The starting design is a 91-residue minibinder that lies against its target, an AsnC/Lrp transcription regulator ligand-binding domain protein from candidate division MSBL1. Its third strand pairs with the target's C-terminal strand, flanked by contacts from its first strand and first helix. All structures and outcomes here are computed predictions, untested by experiment.

Target sequence: MSTETSVRVDKDTYREVGLKEIFEKVAGMEEVKNLATVTGPYDIIAWLEADDIEEITGPLVDKIRAFKGVRQTLTNVVVRSRNYRIS

Starting binder sequence: SVAAAYVPLPPGTISITLRKEQDGDGDWNVTVIVAKSPGVPVSDAERVFDAAVEVLDVEIAEHPEEWKGKTAAEMQAAVDDLADLAREVLN

This is the structural model for those sequences.
């Protein structure tokens, strides 16, 4: 099960935590399989994998939201996929 | 890359994606992916997926050469048809 979590970072540089530190904390999570900085309304996209949607939308996102300097998260969840192989 | 612009799905959204790719053996693979943003019950996204798969199981089994040959525009038309089905399913 994979998801895409967008992270919005507080842009006030006088805080204790900057974008680089948040990026590194998110990258340190085992469930985060890919990570990028982006432009637009969010600053970071994280791709998470877990066995369960509920782990992602609950504890894992809560952990990201608890990192100091994280202002907002939005999680898009892949619910199901199916592959059709055509010989 | 920092240059990529990104806008996440709006809240209350289900997305349907069709991908068509060749694998290492040269076979074509069509993949349907259903995703949701916050504010959508998982059960609604699951209903959309089930309806899409019901159509695709039949379409691809009965018309495999047509699906191999679909252009990007034809794949987009197929996605649009699935989106219409999804709206009908969710009412």
């Amino acid at each position: 099960m994979s998801t895409e979590t967008s992270v919005r970072v507080d842009k006030d540089t006088y805080r204790e935590v900057g974008l680089k530190e948040i990026f590194e904390k998110v990258a340190g999570m085992e469930e985060v399989k890919n990570l990028a900085t982006v432009t637009g309304p969010y600053d970071i996209i994280a791709w998470l994998e877990a066995d369960d949607i509920e782990e992602i939308t609950g504890p894992l996102v809560d952990k990201i939201r608890a990192f100091k300097g994280v202002r907002q998260t939005l999680t898009n969840v892949v619910v199901r996929s199916r592959n059709y192989r055509i010989s | 890359s920092v240059a990529a612009a990104y806008v996440p799905l709006p809240p209350g959204t289900i997305s349907i994606t069709l991908r068509k790719e060749q694998d290492g053996d040269g076979d074509w693979n069509v993949t349907v992916i259903v995703a949701k943003s916050p504010g959508v019950p998982v059960s609604d996204a699951e209903r959309v997926f089930d309806a899409a798969v019901e159509v695709l199981d039949v379409e691809i089994a009965e018309h495999p050469e047509e699906w191999k040959g679909k252009t990007a525009a034809e794949m987009q038309a197929a996605v649009d048809d699935l989106a219409d089905l999804a709206r009908e399913v969710l009412n």

Residues belong to the binder unless marked as the target's.

## Candidate 1

Alanine goes in place of Glu46 and valine in place of Asp57, which form salt bridges to target Arg80 and Arg82, respectively. As a result, predicted affinity is lost. No reliable pose emerges, perhaps because both bridges vanish together.

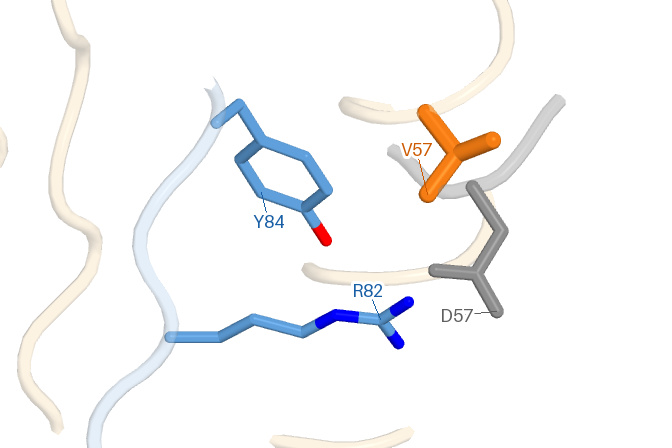
Valine in place of Asp57 near target Arg82 and Tyr84, with the old side chain gray, the new orange and target residues blue. In every panel, a dashed line is a polar contact in that particular model; the text goes by what most predictions agree on, which may be fewer bonds.

## Candidate 2

This candidate has tyrosine in place of Asp27, which pairs with target Arg85, and lysine in place of Val32, which lies against target Arg82. The changes strongly disfavor predicted binding. The pose is uncertain, and lysine may repel the arginine.

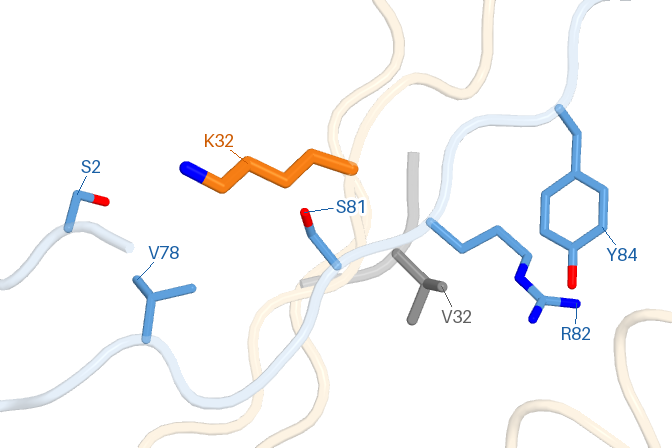
Lysine in place of Val32, overlaid on the earlier pose near target Arg82 and Tyr84.

## Candidate 3

Glutamate in place of Asp23 lengthens a partner of target Arg85, and isoleucine in place of Val32 enlarges a neighbor of target Arg82. Together they produce equivalent predicted binding. Isoleucine preserves valine's contacts, while several contacts with target Arg85 fade and so appear dispensable.

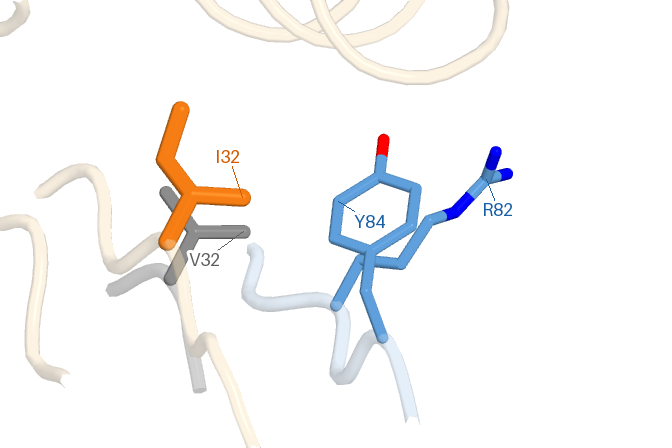
Isoleucine in place of Val32, beside target Arg82 and Tyr84.

## Candidate 4

The changes are aspartate in place of Ala4, phenylalanine in place of Tyr6 and aspartate in place of Thr31. Ala4 grazes the target, Tyr6 hydrogen-bonds to target Glu4, Ser6 and Asn76, and Thr31 to target Asn83. The variant is predicted to grip just as firmly. Asp31 retains its bond and Phe6 settles against target Trp47 and Asn76, suggesting that the hydroxyl is optional.

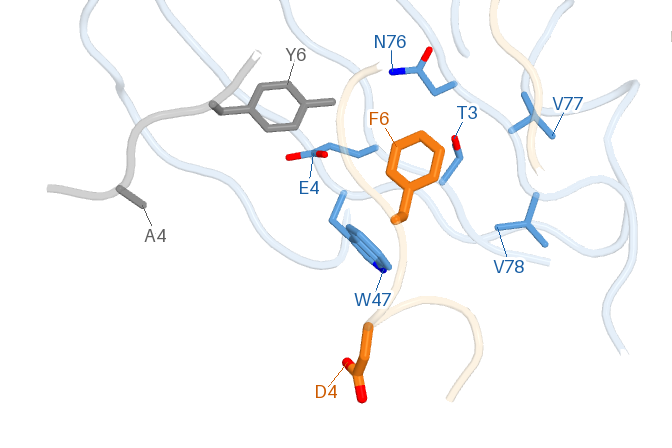
Phenylalanine in place of Tyr6 and aspartate in place of Ala4 near target Trp47 and Asn76, with the old binder overlaid on the new pose.

## Candidate 5

Aspartate in place of Thr31, beside target Asn83, joins isoleucine in place of Val34, which pairs with the target backbone, and arginine in place of Glu46, the partner of target Arg80. For predicted binding, this is inconsequential. The hydrogen bonds persist while Arg46 meets a like charge, so that salt bridge alone seems unnecessary.

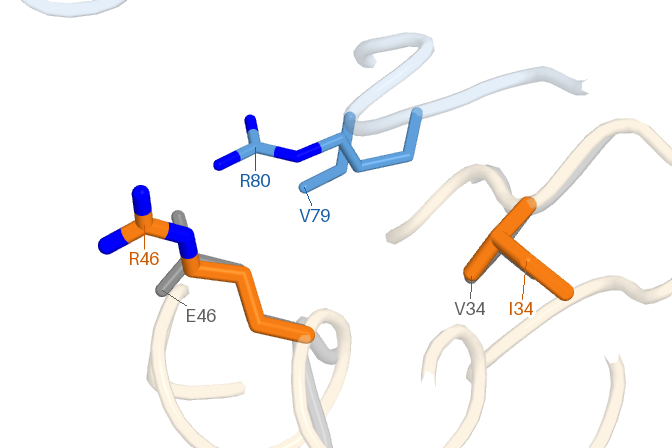
Isoleucine in place of Val34 and arginine in place of Glu46, near target Val79 and Arg80.

## Candidate 6

Tyrosine in place of Ile33, which touches target Val78 and Ser81, comes with glutamate in place of Val58 and glycine in place of Asp81, both without steady contacts. In silico, affinity improves greatly over the best design so far, and all three changes are kept. Tyr33 reaches target Trp47, as does Thr17, while Ser15 and Thr17 hydrogen-bond to target Glu4. Recruiting the second strand may explain the gain, though no single change can be credited.

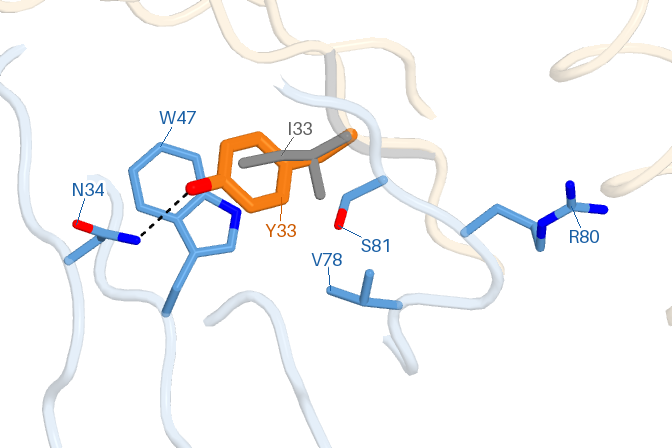
Tyrosine in place of Ile33 near target Trp47 and Ser81, with the old binder overlaid on the new pose.

## Candidate 7

This candidate has alanine in place of both Tyr6 and Val34, and histidine in place of Glu46. Tyr6 rests on target Glu4 and Ile45, while Val34 pairs with target Val79 and Arg80, which Glu46 now only brushes. Much predicted affinity is lost. Although His46 hydrogen-bonds to both, Ala6 hardly reaches the target and second-strand contacts lapse, so lost bulk is a plausible cause.

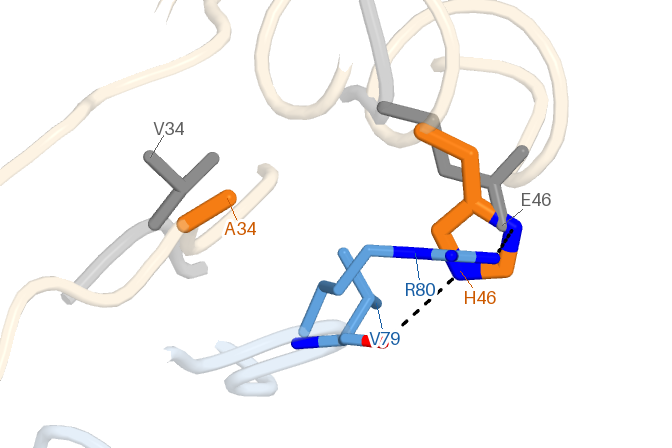
Alanine in place of Val34 and histidine in place of Glu46, near target Val79 and Arg80.

## Candidate 8

Asparagine in place of Pro11 and isoleucine in place of Asp50 alter positions without steady target contact. Applied to the best design so far, they favor predicted binding and are carried forward. Neither new residue engages the target steadily, but Val2 and Ala4 now pair with the backbone of target Thr39, so the effect may be indirect.

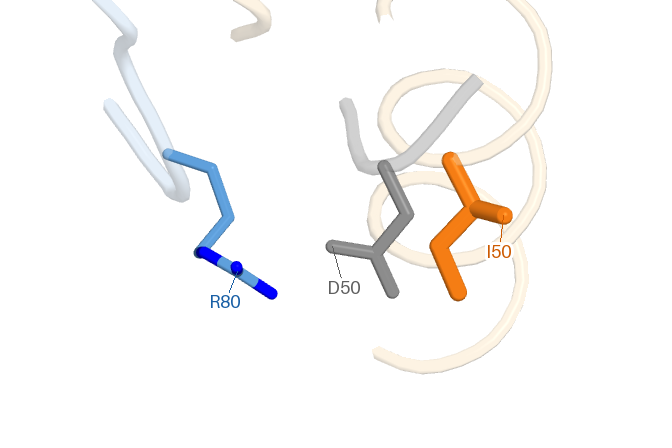
Isoleucine in place of Asp50, near target Arg80.

## Candidate 9

Here isoleucine is in place of Val30, glutamate in place of Ala45 and serine in place of Gln76, which contact target Tyr84, Val79 and Thr39, respectively. Modelled binding is equivalent. Glu45 and Ser76 disengage, perhaps offset by Ile30 reaching target Ile86 and the second strand meeting target Trp47.

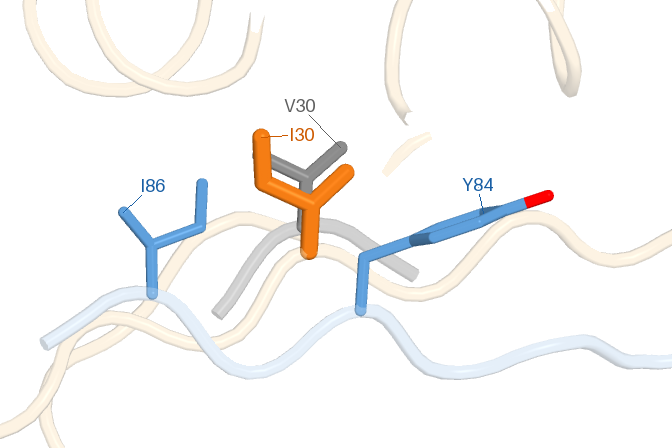
Isoleucine in place of Val30, beside target Tyr84 and Ile86.

## Candidate 10

The changes are tyrosine in place of Ala4, tryptophan in place of Tyr33 and methionine in place of Lys36, which contact target Thr39, Trp47 and Val79, respectively. This binder is expected to grip far less firmly. Tyr4 gains packing and Met36 keeps lysine's contacts, but Trp33 leaves target Trp47. The larger rings may fit poorly, or the lysine may matter.

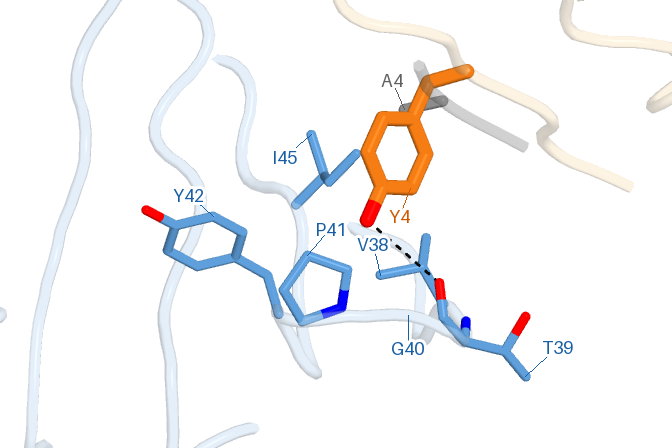
Tyrosine in place of Ala4, near target Val38, Thr39 and Ile45.

## Candidate 11

Leucine goes in place of Asn29 and histidine in place of Ser37, which hydrogen-bond to target Asn83 and Asn76, respectively. The predicted effect is inconsequential. Both side-chain bonds disappear, but Leu29 still lies against target Arg85 and His37 keeps the backbone bond, which apparently suffices.

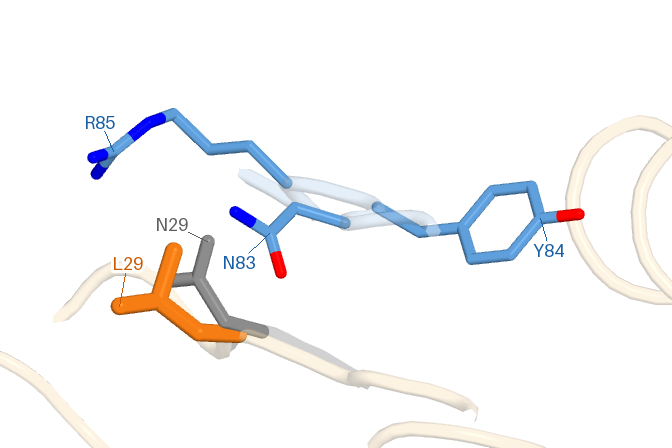
Leucine in place of Asn29, beside target Asn83 and Arg85.

## Candidate 12

Serine in place of Thr31, at target Asn83, accompanies leucine in place of Lys68, which meets target Ile86 and Ser87. Computed affinity is on par with the best design so far. Serine retains the hydrogen bond, and added packing around target Ile86 may balance two lost bridges to target Arg85.

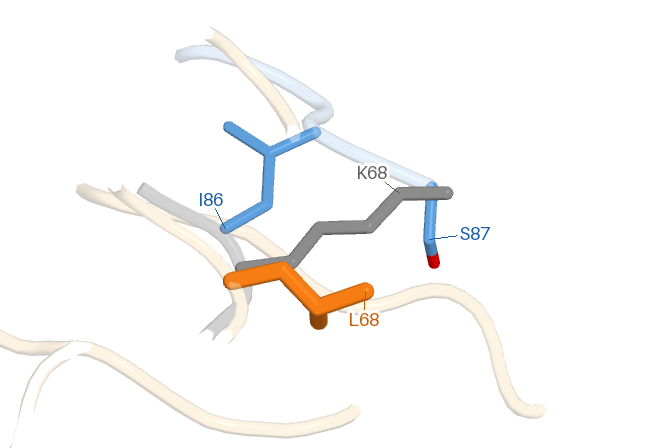
Leucine in place of Lys68, near target Ile86 and Ser87.

## Candidate 13

This candidate has serine in place of Arg19, which hydrogen-bonds to target Asn34, and glutamine in place of Asp27, which pairs with target Arg85. Predicted affinity is neither gained nor lost. Both interactions disappear, though Gln27 still touches the arginine, suggesting that neither is essential.

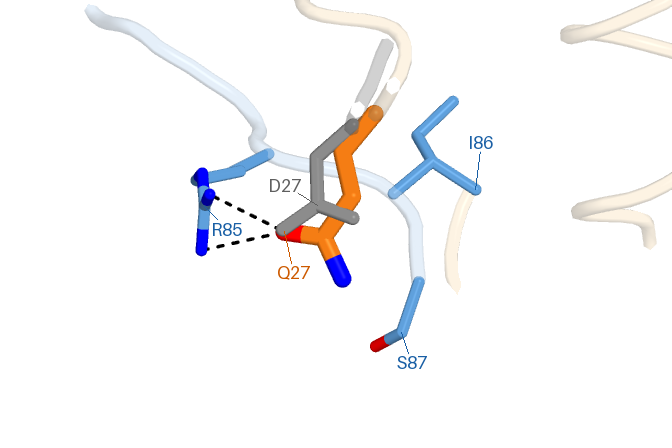
Glutamine in place of Asp27, beside target Arg85.

## Candidate 14

Tyrosine in place of Asp27 and arginine in place of Thr31 alter the partners of target Arg85 and Asn83. The pair is binding-neutral in the model. Tyr27 lies along target Arg85 to Ser87, and Arg31 rests on target Asn83. This tolerance points to Lys32 as the likelier problem in candidate 2, although the backgrounds differ.

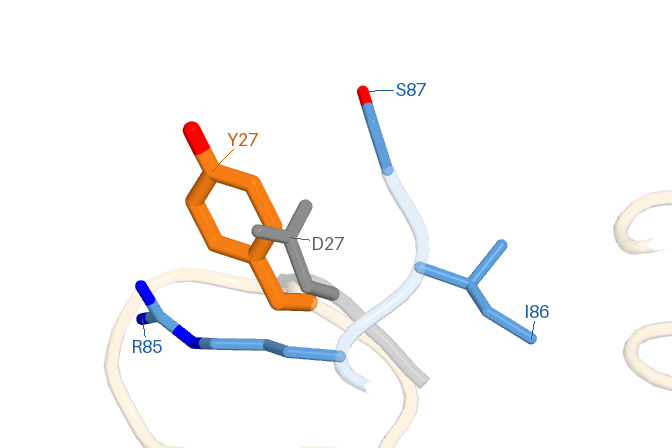
Tyrosine in place of Asp27 near target Arg85, Ile86 and Ser87, with the old binder overlaid on the new pose.

## Candidate 15

Tryptophan goes in place of Lys36, which lies on target Val79, and tyrosine in place of Phe49, which covers target Arg80 to Arg82. They produce much looser predicted binding. The contacts, which persist and even gain a hydrogen bond, do not explain this. Lys36 is also replaced in candidate 10, hinting that it matters.

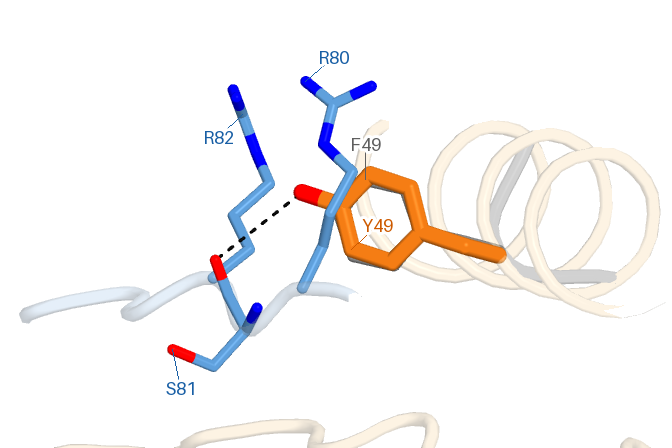
Tyrosine in place of Phe49, beside target Arg80, Ser81 and Arg82.

## Candidate 16

The changes are isoleucine in place of Tyr33, which touches target Trp47 and Ser81, and leucine in place of Asp57, which bonds to target Arg82 and Tyr84. The binder is predicted to grip more firmly, and both are kept. Ile33 contacts target Trp47 and Val78, Val2 and Thr17 join it on the tryptophan, and Leu57 lies against target Tyr84. Nonpolar packing seems to outweigh the lost polar bonds, and the earlier gain evidently does not need Tyr33 to persist.

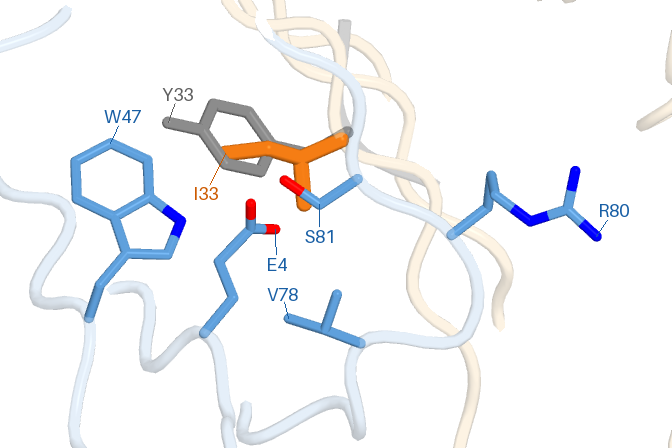
Isoleucine in place of Tyr33, near target Trp47 and Val78.

## Candidate 17

Alanine goes in place of Tyr6, now set among target Ser6, Pro41, Tyr42 and Leu74, and isoleucine in place of Trp67, which grazes target Ile86. For predicted binding, this is very harmful. Ile67 packs against target Ile86, but Ala6 makes almost no contact and Val2 loses its hold on target Val38 and Trp47. As in candidate 7, the missing ring is a likely cause, though it is never removed alone.

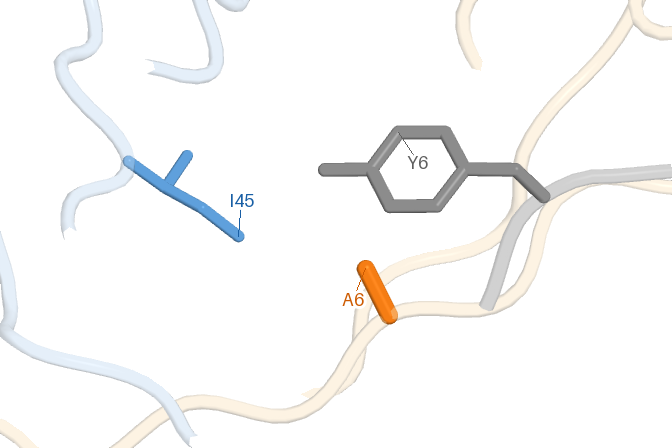
Alanine in place of Tyr6 near target Ile45, with the old binder overlaid on the new pose.

## What the target favors

The best design overall is candidate 16, with a confidently modelled interface and far better predicted binding than the start. It carries Asn11, Ile50, Leu57, Glu58 and Gly81, while position 33 has returned to isoleucine.

Final binder sequence: SVAAAYVPLPNGTISITLRKEQDGDGDWNVTVIVAKSPGVPVSDAERVFIAAVEVLLEEIAEHPEEWKGKTAAEMQAAVDGLADLAREVLN

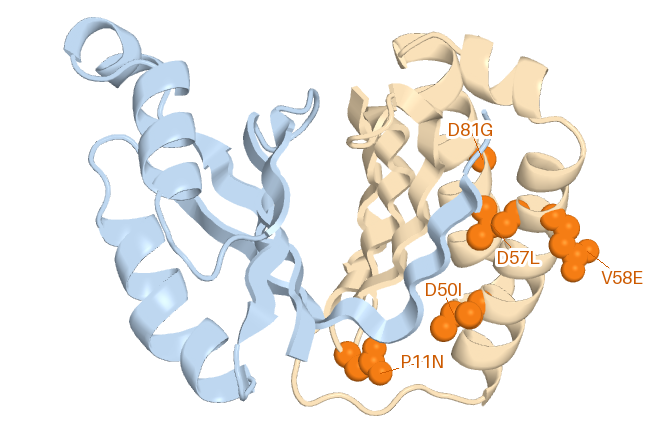
The final complex, with the target pale blue, the binder pale orange and side chains that differ from the start as orange spheres.

The predictions favor a binder whose residues 28 to 36 pair with the target backbone from Val77 to Ile86. Isoleucine or tyrosine at 33 suits target Trp47, with Val2 and Thr17 alongside, and small hydroxyl side chains at 15 and 17 meet target Glu4. Position 6 appears to need an aromatic ring, and position 32 a branched nonpolar residue. On the helix, Ile50 and Leu57 cover target Arg80 and Tyr84, while Glu54 pairs with target Arg80 and Arg82. Positions 27, 29 and 31 tolerate varied chemistry.

The changes to avoid, each seen only alongside others, are chiefly alanine at 6, lysine at 32 and replacement of Lys36. Tyrosine at 4 or 49, tryptophan at 33 and alanine at 34 also accompany large predicted losses.